Biochemist: A phenylalanine sits on a helix of our target, a plasmid stabilization system protein from Flavobacteriia. How does the antibody Fv meet it?

The target sequence is: MDFELKLTLDVEAQIEIEKAIEYYETLQEGLGREFYYYLEGYFKTLQLGNVFFQIKRKPVFRELALKRFPYVIIYEHIEDEIYIYSVFNTQQNPKKKKRH

The starting Fv is: VH: EVQLVESGGGLVQPGGSLRLSCAASGFTVGIYKMNWVRQAPGKGLEWVGEIEPSSSGGTTHYAESVKGRFTISRDDSKNSLYLQMNSLKTEDTAVYYCARGSLFGLPVRNNGKELFPWGQGTTVTVSS VL: DIVMTQTPLSLSVTPGQPASISCKSSQSLLGSSGAYFLNWVLQKPGQSPQRLIYEASNRFSGVPDRFSGSGSGTDFTLKISRVEAEDVGVYYCMQNLDYLTFGQGTKLEIK

Predicted complex (target, then binder):
């Protein structure tokens, strides 16, 4: 009944998420599962249209850092949709950080 | 690499039951929406049903033609998907495919490479 | 449920000639992100379905450029500019906006 914004992933974000899950599972059994439940919680929060996480400035890209993992959600809020461009590992080379 | 392998097909009489399995490798089945699709001999593709990711409660949805008779389930510990088919009818005769849906059950754009990973299928024949 | 309707259900085409297949959905396939969730697949005889077009107009990798998709809203078209013998099979449109539903299929034959 409550309104939720539609959330769409770019395929590059899907690839990054899959890699992160695989990586954390190799470090510790169950950590990959913990990562994806944690990340899904952030996506649910974005879908509720919570203005506490939005930045009203240009450029259009927005960033939401995960507290427990070194990743940033790079996204855009367009009308009634959240578009996830990337779930970027902040310990990677910054030149690989996706824009647009 | 992503692979899906269906098994459990066979010959069964009308009114009988059969359980299909789909073993997944190269990805975690529990975080994806997963689908069953079938194709009757000489007919088109028909969606059978889906199961949402485990994190979303694993809710299932079915095509009207199978609702009440088929049940989709998933075992995350075995990275496998199942289709329990009860009260089978001759029109359920088909090749059954499992297919990976979207991550977290979310729409994915620009997914020209992985939109429809499919298995090779398993054949179910319902005949007297 | 979104109903997908294909026309024609059968085509017989002389090699080298164009072919056109129409697909109509019972409701708009436009997602809020601006993409159309309409796909085309080809099932060659004895094979599993193979992907041709995604998001109404984008070719999958390895698909020849003689295949093109177009359309918007509820009306979509797959065109083959020059039919070749290897194009024989059944073409399906499929939507993935709300569950998965398929058109009835269009059987393409060489004549």
């Amino acid at each position: 009944m409550d309104f939720e914004l539609k959330l769409t992933l770019d395929v590059e974000a899907q690839i990054e998420i899959e890699k992160a899950i695989e990586y954390y599972e190799t470090l510790q059994e169950g950590l990959g599962r913990e990562f994806y439940y944690y990340l899904e919680g952030y996506f649910k929060t974005l879908q509720l249209g919570n203005v506490f996480f939005q930045i009203k400035r240009k450029p259009v890209f927005r960033e939401l850092a995960l507290k427990r993992f070194p990743y940033v959600i790079i996204y855009e809020h367009i009308e009634d949709e959240i578009y996830i461009y990337s779930v970027f590992n902040t310990q990677q080379n910054p030149k690989k950080k996706k824009r647009h | 690499e992503v692979q899906l392998v269906e098994s459990g097909g066979g010959l069964v009489q009308p009114g009988g039951s059969l359980r299909l399995s789909c073993a997944a490798s190269g990805f975690t089945v529990g975080i994806y929406k997963m689908n069953w699709v079938r194709q009757a001999p000489g007919k088109g593709l028909e969606w059978v049903g889906e199961i949402e990711p485990s994190s979303s409660g694993g809710t299932t949805h079915y095509a009207e033609s199978v609702k009440g008779r088929f049940t989709i389930s998933r075992d995350d510990s075995k990275n496998s998907l199942y289709l329990q088919m009860n009260s089978l009818k001759t029109e359920d005769t088909a090749v059954y495919y499992c297919a990976r849906g979207s991550l977290f059950g979310l729409p994915v754009r620009n997914n020209g490479k992985e939109l429809f990973p499919w298995g090779q299928g398993t054949t179910v024949t319902v005949s007297s | 449920d979104i109903v997908m309707t294909q026309t024609p259900l059968s085509l017989s085409v002389t090699p080298g000639q164009p072919a056109s297949i129409s697909c109509k959905s019972s409701q708009s396939l436009l997602g809020s992100s601006g993409a159309y969730f309409l796909n085309w697949v080809l099932q060659k005889p004895g094979q599993s379905p193979q992907r041709l077009i995604y998001e109404a107009s984008n070719r999958f990798s390895g698909v020849p450029d003689r295949f093109s998709g177009s359309g918007s809203g509820t009306d979509f078209t797959l065109k083959i500019s020059r039919v070749e013998a290897e194009d024989v099979g059944v073409y399906y449109c499929m939507q993935n906006l709300d569950y998965l539903t398929f058109g009835q299929g269009t059987k393409l034959e060489i004549k």

Structural biologist: Every structure and outcome here is a model's prediction, and nothing is measured. Numbering runs sequentially along each chain, with HC and LC marking the antibody's heavy and light chains. That residue, target Phe43, touches HC Phe104 and Leu106 in the CDR-H3 loop. Further along the loop, HC Pro107 and Arg109 form backbone hydrogen bonds with the target strand around Leu9.

Biochemist: What does LC S33R do?

Structural biologist: It ranks higher and becomes the working design. The serine has a backbone hydrogen bond with target Glu81. Arginine instead forms a salt bridge with target Glu76, lies against Tyr83 and hydrogen-bonds to Tyr85. Its reach and charge probably suit this acidic, aromatic patch, although HC Arg100 loses its salt bridge to target Glu18.

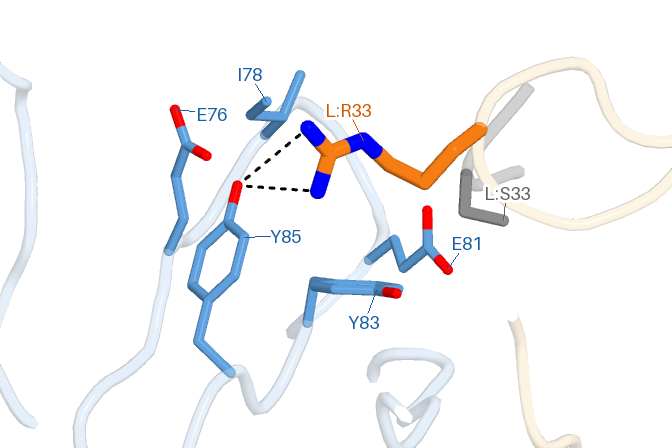
LC S33R, with the old side chain gray, the new one orange, and target residues including Glu76, Tyr83 and Tyr85 blue. In every panel, a dashed line is a polar contact in that particular model; only those that persist from model to model count as bonds in the text.

Biochemist: And HC N110F?

Structural biologist: Predicted affinity falls. Asparagine hydrogen-bonds to target Asp10, whereas phenylalanine only grazes Val11. The ring seems to give up a polar partner without finding anywhere to bury itself.

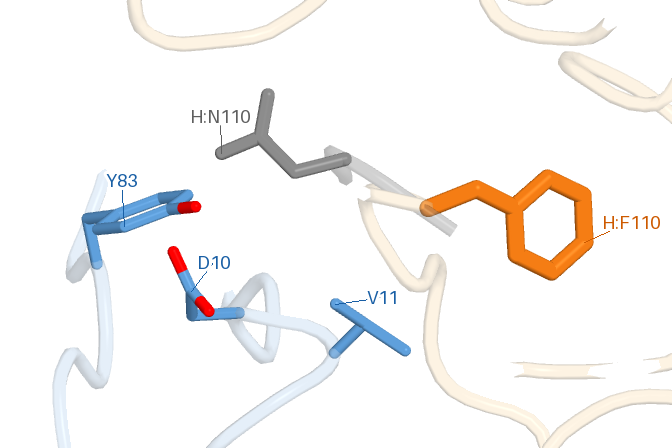
HC N110F beside target Asp10, Val11 and Tyr83.

Biochemist: How does HC L103S/N111W fare?

Structural biologist: It is a large predicted loss. In the working design, HC Leu103 rests on target Gln14 and Ile17, and HC Asn111 on Val11. The mutant cannot be placed reliably, so there are no new contacts to interpret, and neither swap can be singled out.

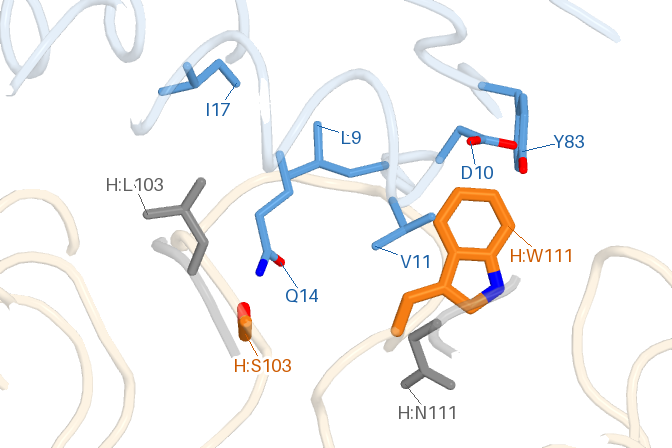
HC L103S/N111W laid onto the working design's pose, near target Val11, Gln14 and Ile17.

Biochemist: What about HC P107F/R109N?

Structural biologist: That mutant ranks lower. The pose shifts, and HC residue 107 trades its backbone pairing with target Leu9 for a backbone hydrogen bond to Gln47. HC residue 109 now pairs with target Leu7 and Leu9 instead of Leu9 and Val11, and leaves Tyr83. HC Leu106 also comes off both leucines. Together, the swaps appear to disturb the loop's alignment along the strand.

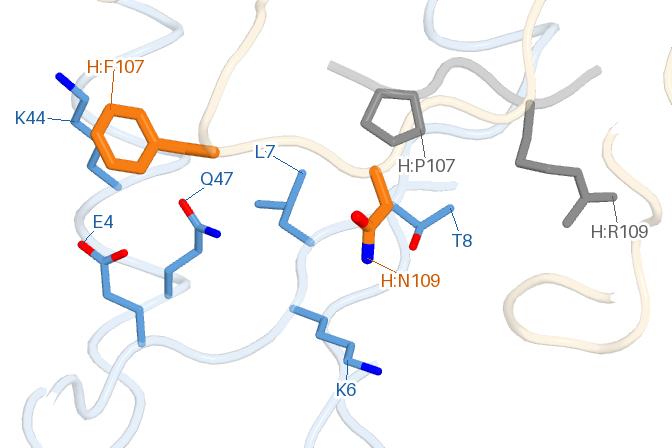
HC P107F/R109N near target Leu7, Thr8 and Gln47, with the old binder laid onto the new pose.

Biochemist: Does HC E114D change anything?

Structural biologist: The ranking is about level, and the working design keeps glutamate. It only brushes target Val11 and Gln14, and the shorter aspartate makes no lasting contact, so little seems to be at stake.

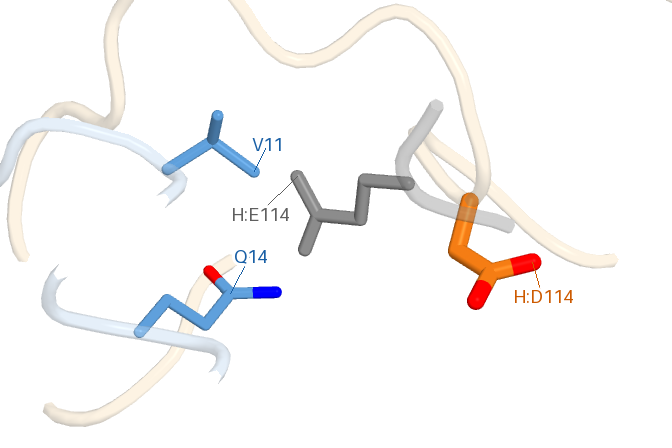
HC E114D with target Val11 and Gln14.

Biochemist: What happens with HC S55D?

Structural biologist: It is predicted to weaken binding greatly. Serine sits against target Tyr37 and hydrogen-bonds to Glu40. Aspartate would put a negative charge beside that glutamate, which may explain why the antibody adopts a different pose. There it forms a salt bridge with target Arg33 but lies close to another acid, Glu25.

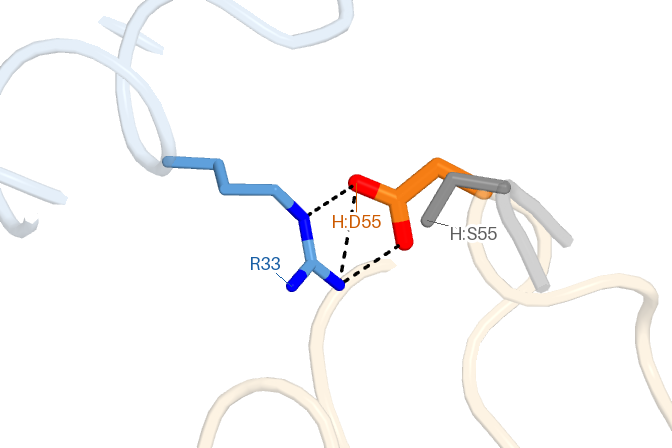
HC S55D and target Arg33, with the old binder laid onto the new pose.

Biochemist: And HC R109K, which keeps the charge?

Structural biologist: The predicted effect is negative. Lysine retains the backbone bonds to target Leu9 and Val11 and the contact with Tyr83, but lacks arginine's packing against Thr8. Arginine's broad, flat end may fit this surface better.

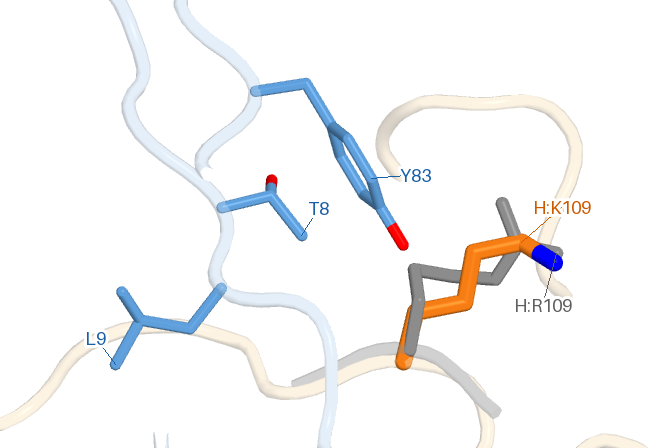
HC R109K against target Thr8, Leu9 and Tyr83.

Biochemist: How about HC V108W?

Structural biologist: It ranks lower. Valine rests on target Val11, while tryptophan lies among Leu7, Glu40, Phe43, Lys44 and Gln47, hydrogen-bonding to the last. The pose shifts, and although HC Leu103 gains contacts, HC Phe104 loses target Ile17 and Leu39, and HC Leu106 loses Leu7. Accommodating the big ring probably costs more than its own contacts return.

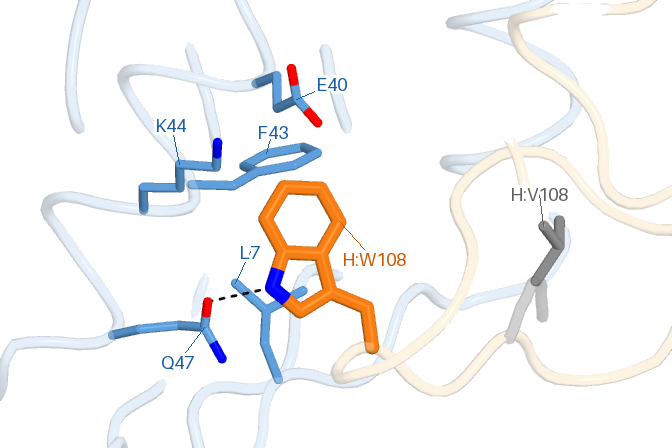
HC V108W near target Leu7, Phe43 and Gln47, with the old binder laid onto the new pose.

Biochemist: What comes of HC S55T/N110D?

Structural biologist: A predicted loss. Threonine keeps serine's contacts with target Tyr37 and Glu40 and adds packing and a hydrogen bond to Tyr36. The new aspartate loses asparagine's bond to target Asp10 and scarcely reaches Val11. Repulsion between the aspartates is plausible, but the pair doesn't isolate it.

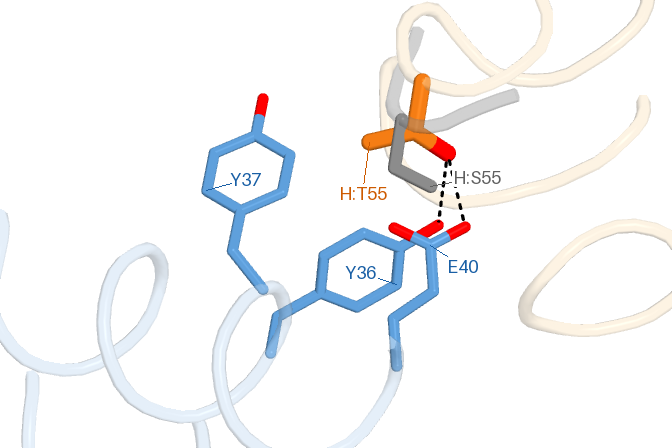
HC S55T beside target Tyr36, Tyr37 and Glu40.

Biochemist: And HC F104G?

Structural biologist: Predicted affinity falls sharply. The phenylalanine nestles among target Ile17, Tyr36, Leu39, Glu40 and Phe43, spanning two helices, while glycine keeps only a glancing contact with Tyr36. Other residues pick up contacts, but these apparently cannot replace a ring filling a largely hydrophobic pocket.

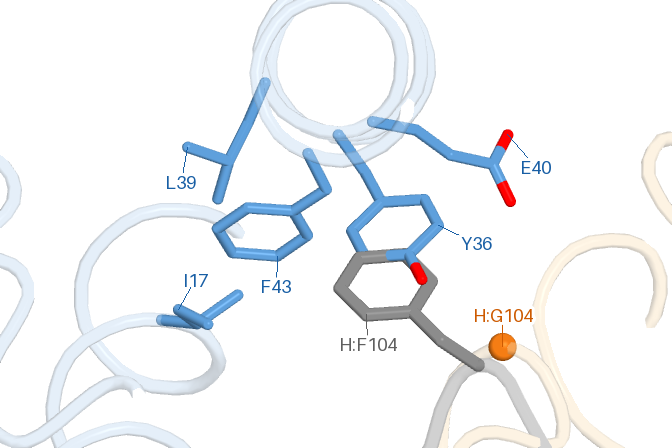
HC F104G among target Ile17, Tyr36, Leu39, Glu40 and Phe43.

Biochemist: What does HC N111G do?

Structural biologist: It brings a large predicted gain and joins LC S33R in the working design. Asparagine lies against target Val11 and glycine hardly touches it, so the contacts don't explain the result. Glycine allows backbone angles that other residues disfavor and might relieve strain in the loop, but that is conjecture.

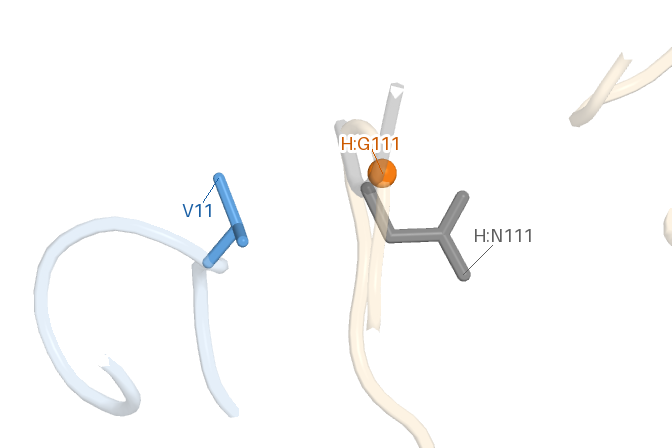
HC N111G next to target Val11.

Biochemist: Where does HC F104L/N110D rank?

Structural biologist: Far lower. The pose shifts, with leucine leaving the phenylalanine's pocket for target Ile21, Glu25, Gly32 and Arg33. HC residue 110 loses its bond to target Asp10 and finds no stable partner, and HC Ser55 no longer lies against Tyr37. Either swap, or both, could be responsible.

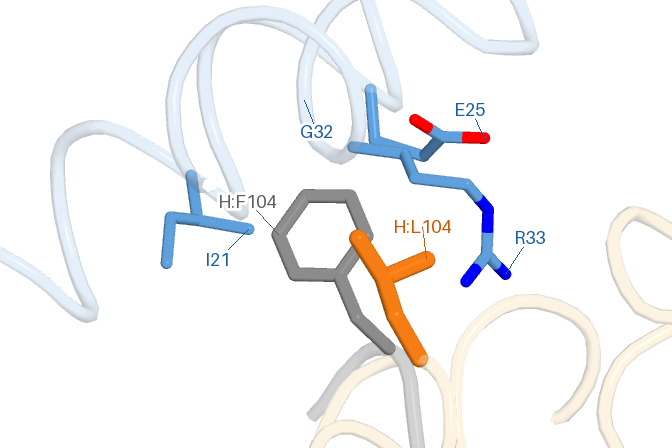
HC F104L near target Ile21, Glu25, Gly32 and Arg33, with the old binder laid onto the new pose.

Biochemist: What about HC G26R/K113N?

Structural biologist: The pair is predicted to weaken binding. HC residue 26 has no persistent target contact in either form. HC Lys113 has a salt bridge with target Glu18, which asparagine reduces to a hydrogen bond. Losing that charge pairing may matter, though an indirect effect of the new arginine remains possible, since HC Ile31 in the same loop loses its backbone bond to target Tyr36.

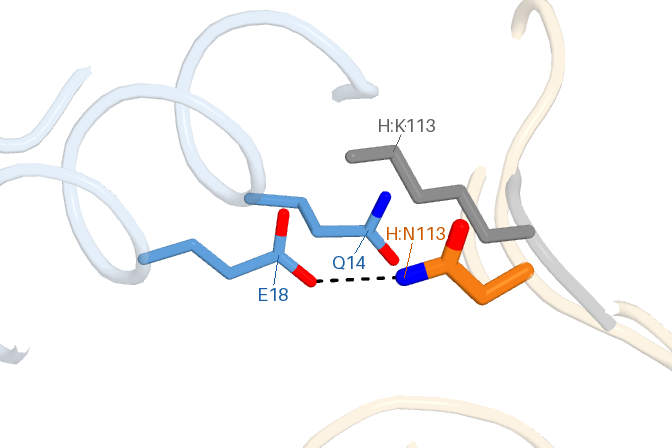
HC K113N with target Gln14 and Glu18.

Biochemist: And a swap on each chain, HC I31F/LC G31Y?

Structural biologist: Predicted affinity rises, and both enter the working design. HC Phe31 keeps isoleucine's contacts with target Tyr36 and also reaches Ile21 and Arg33. Where glycine has no regular partner, LC Tyr31 lies along target Lys6 and Thr8, with a backbone hydrogen bond to the former and a hydrogen bond to the latter. LC Arg33 does let go of target Tyr83 and Tyr85. Both rings plausibly extend the interface, but their shares can't be separated.

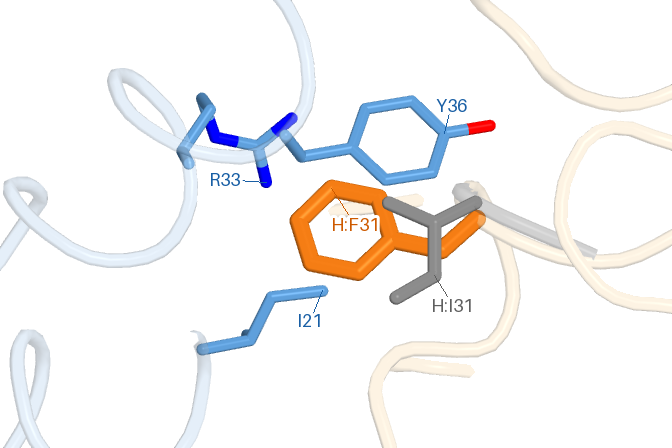
HC I31F against target Ile21, Arg33 and Tyr36.

Biochemist: How does HC F104Y/P107W come out?

Structural biologist: The predicted effect is strongly negative. Tyrosine still touches target Tyr36, Glu40 and Phe43 and hydrogen-bonds to the Tyr36 backbone, but loses Ile17 and Leu39. Tryptophan forfeits proline's backbone bond with target Leu9 and merely skims Leu7. The pocket and the strand pairing both change, so either could underlie the loss.

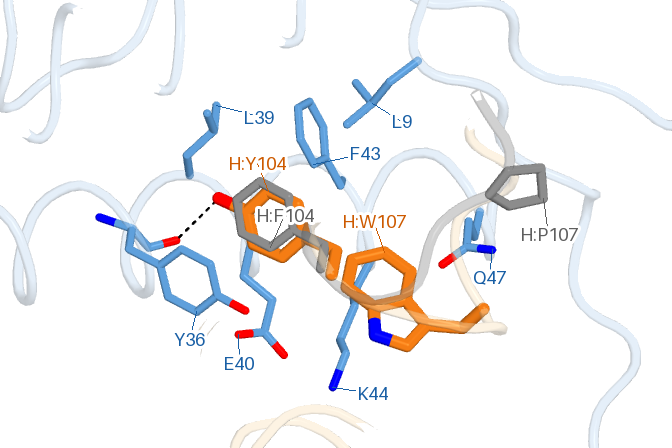
HC F104Y/P107W with target residues including Leu9, Tyr36, Leu39 and Phe43.

Biochemist: And HC F104I/LC S32Y?

Structural biologist: That mutant ranks much lower. Isoleucine reaches target Tyr36, Glu40 and Phe43 but misses Ile17 and Leu39, suggesting that it underfills the pocket. LC Tyr32 replaces serine's hydrogen bond to target Glu81 with packing against Glu81 and Tyr83, which may also contribute.

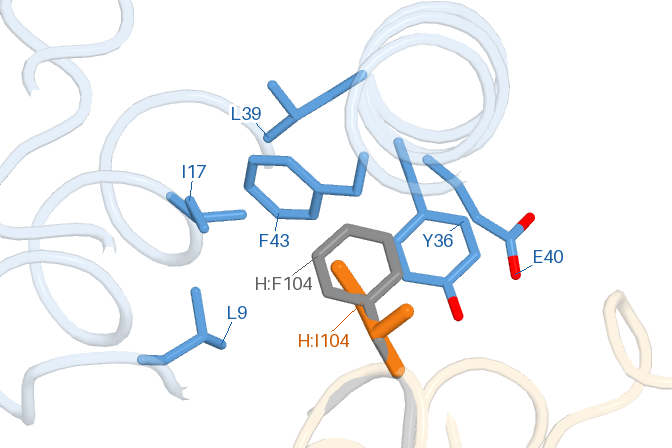
HC F104I among target residues including Ile17, Tyr36, Leu39 and Phe43.

Biochemist: Which design is best overall?

Structural biologist: The one carrying HC I31F/N111G and LC G31Y/S33R. It ranks far higher than the start, and its interface is predicted with confidence.

Its sequence is: VH: EVQLVESGGGLVQPGGSLRLSCAASGFTVGFYKMNWVRQAPGKGLEWVGEIEPSSSGGTTHYAESVKGRFTISRDDSKNSLYLQMNSLKTEDTAVYYCARGSLFGLPVRNGGKELFPWGQGTTVTVSS VL: DIVMTQTPLSLSVTPGQPASISCKSSQSLLYSRGAYFLNWVLQKPGQSPQRLIYEASNRFSGVPDRFSGSGSGTDFTLKISRVEAEDVGVYYCMQNLDYLTFGQGTKLEIK

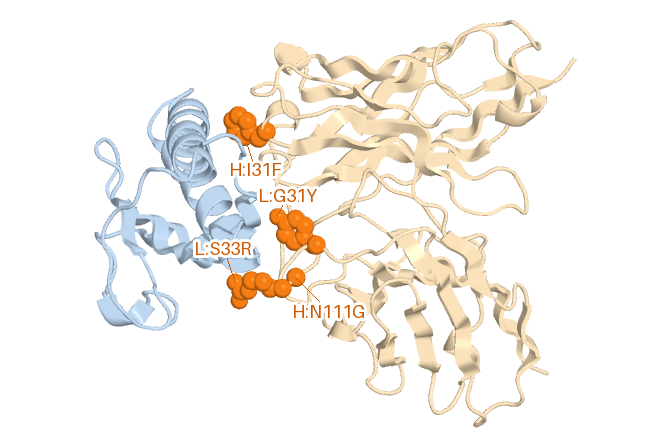
The whole final complex, with the target pale blue, the binder pale orange and the side chains that differ from the start as orange spheres.

Biochemist: So what does this target want from a binder?

Structural biologist: The predictions favor a CDR-H3 that fills the pocket between the helices while pairing with the strand. Phenylalanine suits HC 104, flanked by the leucines at 103 and 106. Every mutant replacing it ranks far lower, though only glycine appears as a single swap. Along the strand, the preferred HC residues are proline at 107, a compact valine at 108, arginine at 109, asparagine at 110 to hydrogen-bond with target Asp10, and glycine at 111.

Around that core, the predictions favor a small, neutral hydrogen-bonding residue at HC 55, arginine at LC 33, and aromatic rings at HC 31 and LC 31, taken as a pair. They argue against placing acids beside target Glu40 and, less certainly, Asp10. They also disfavor bulky rings in the loop's strand-pairing stretch, where even added contacts can come at the expense of the existing fit.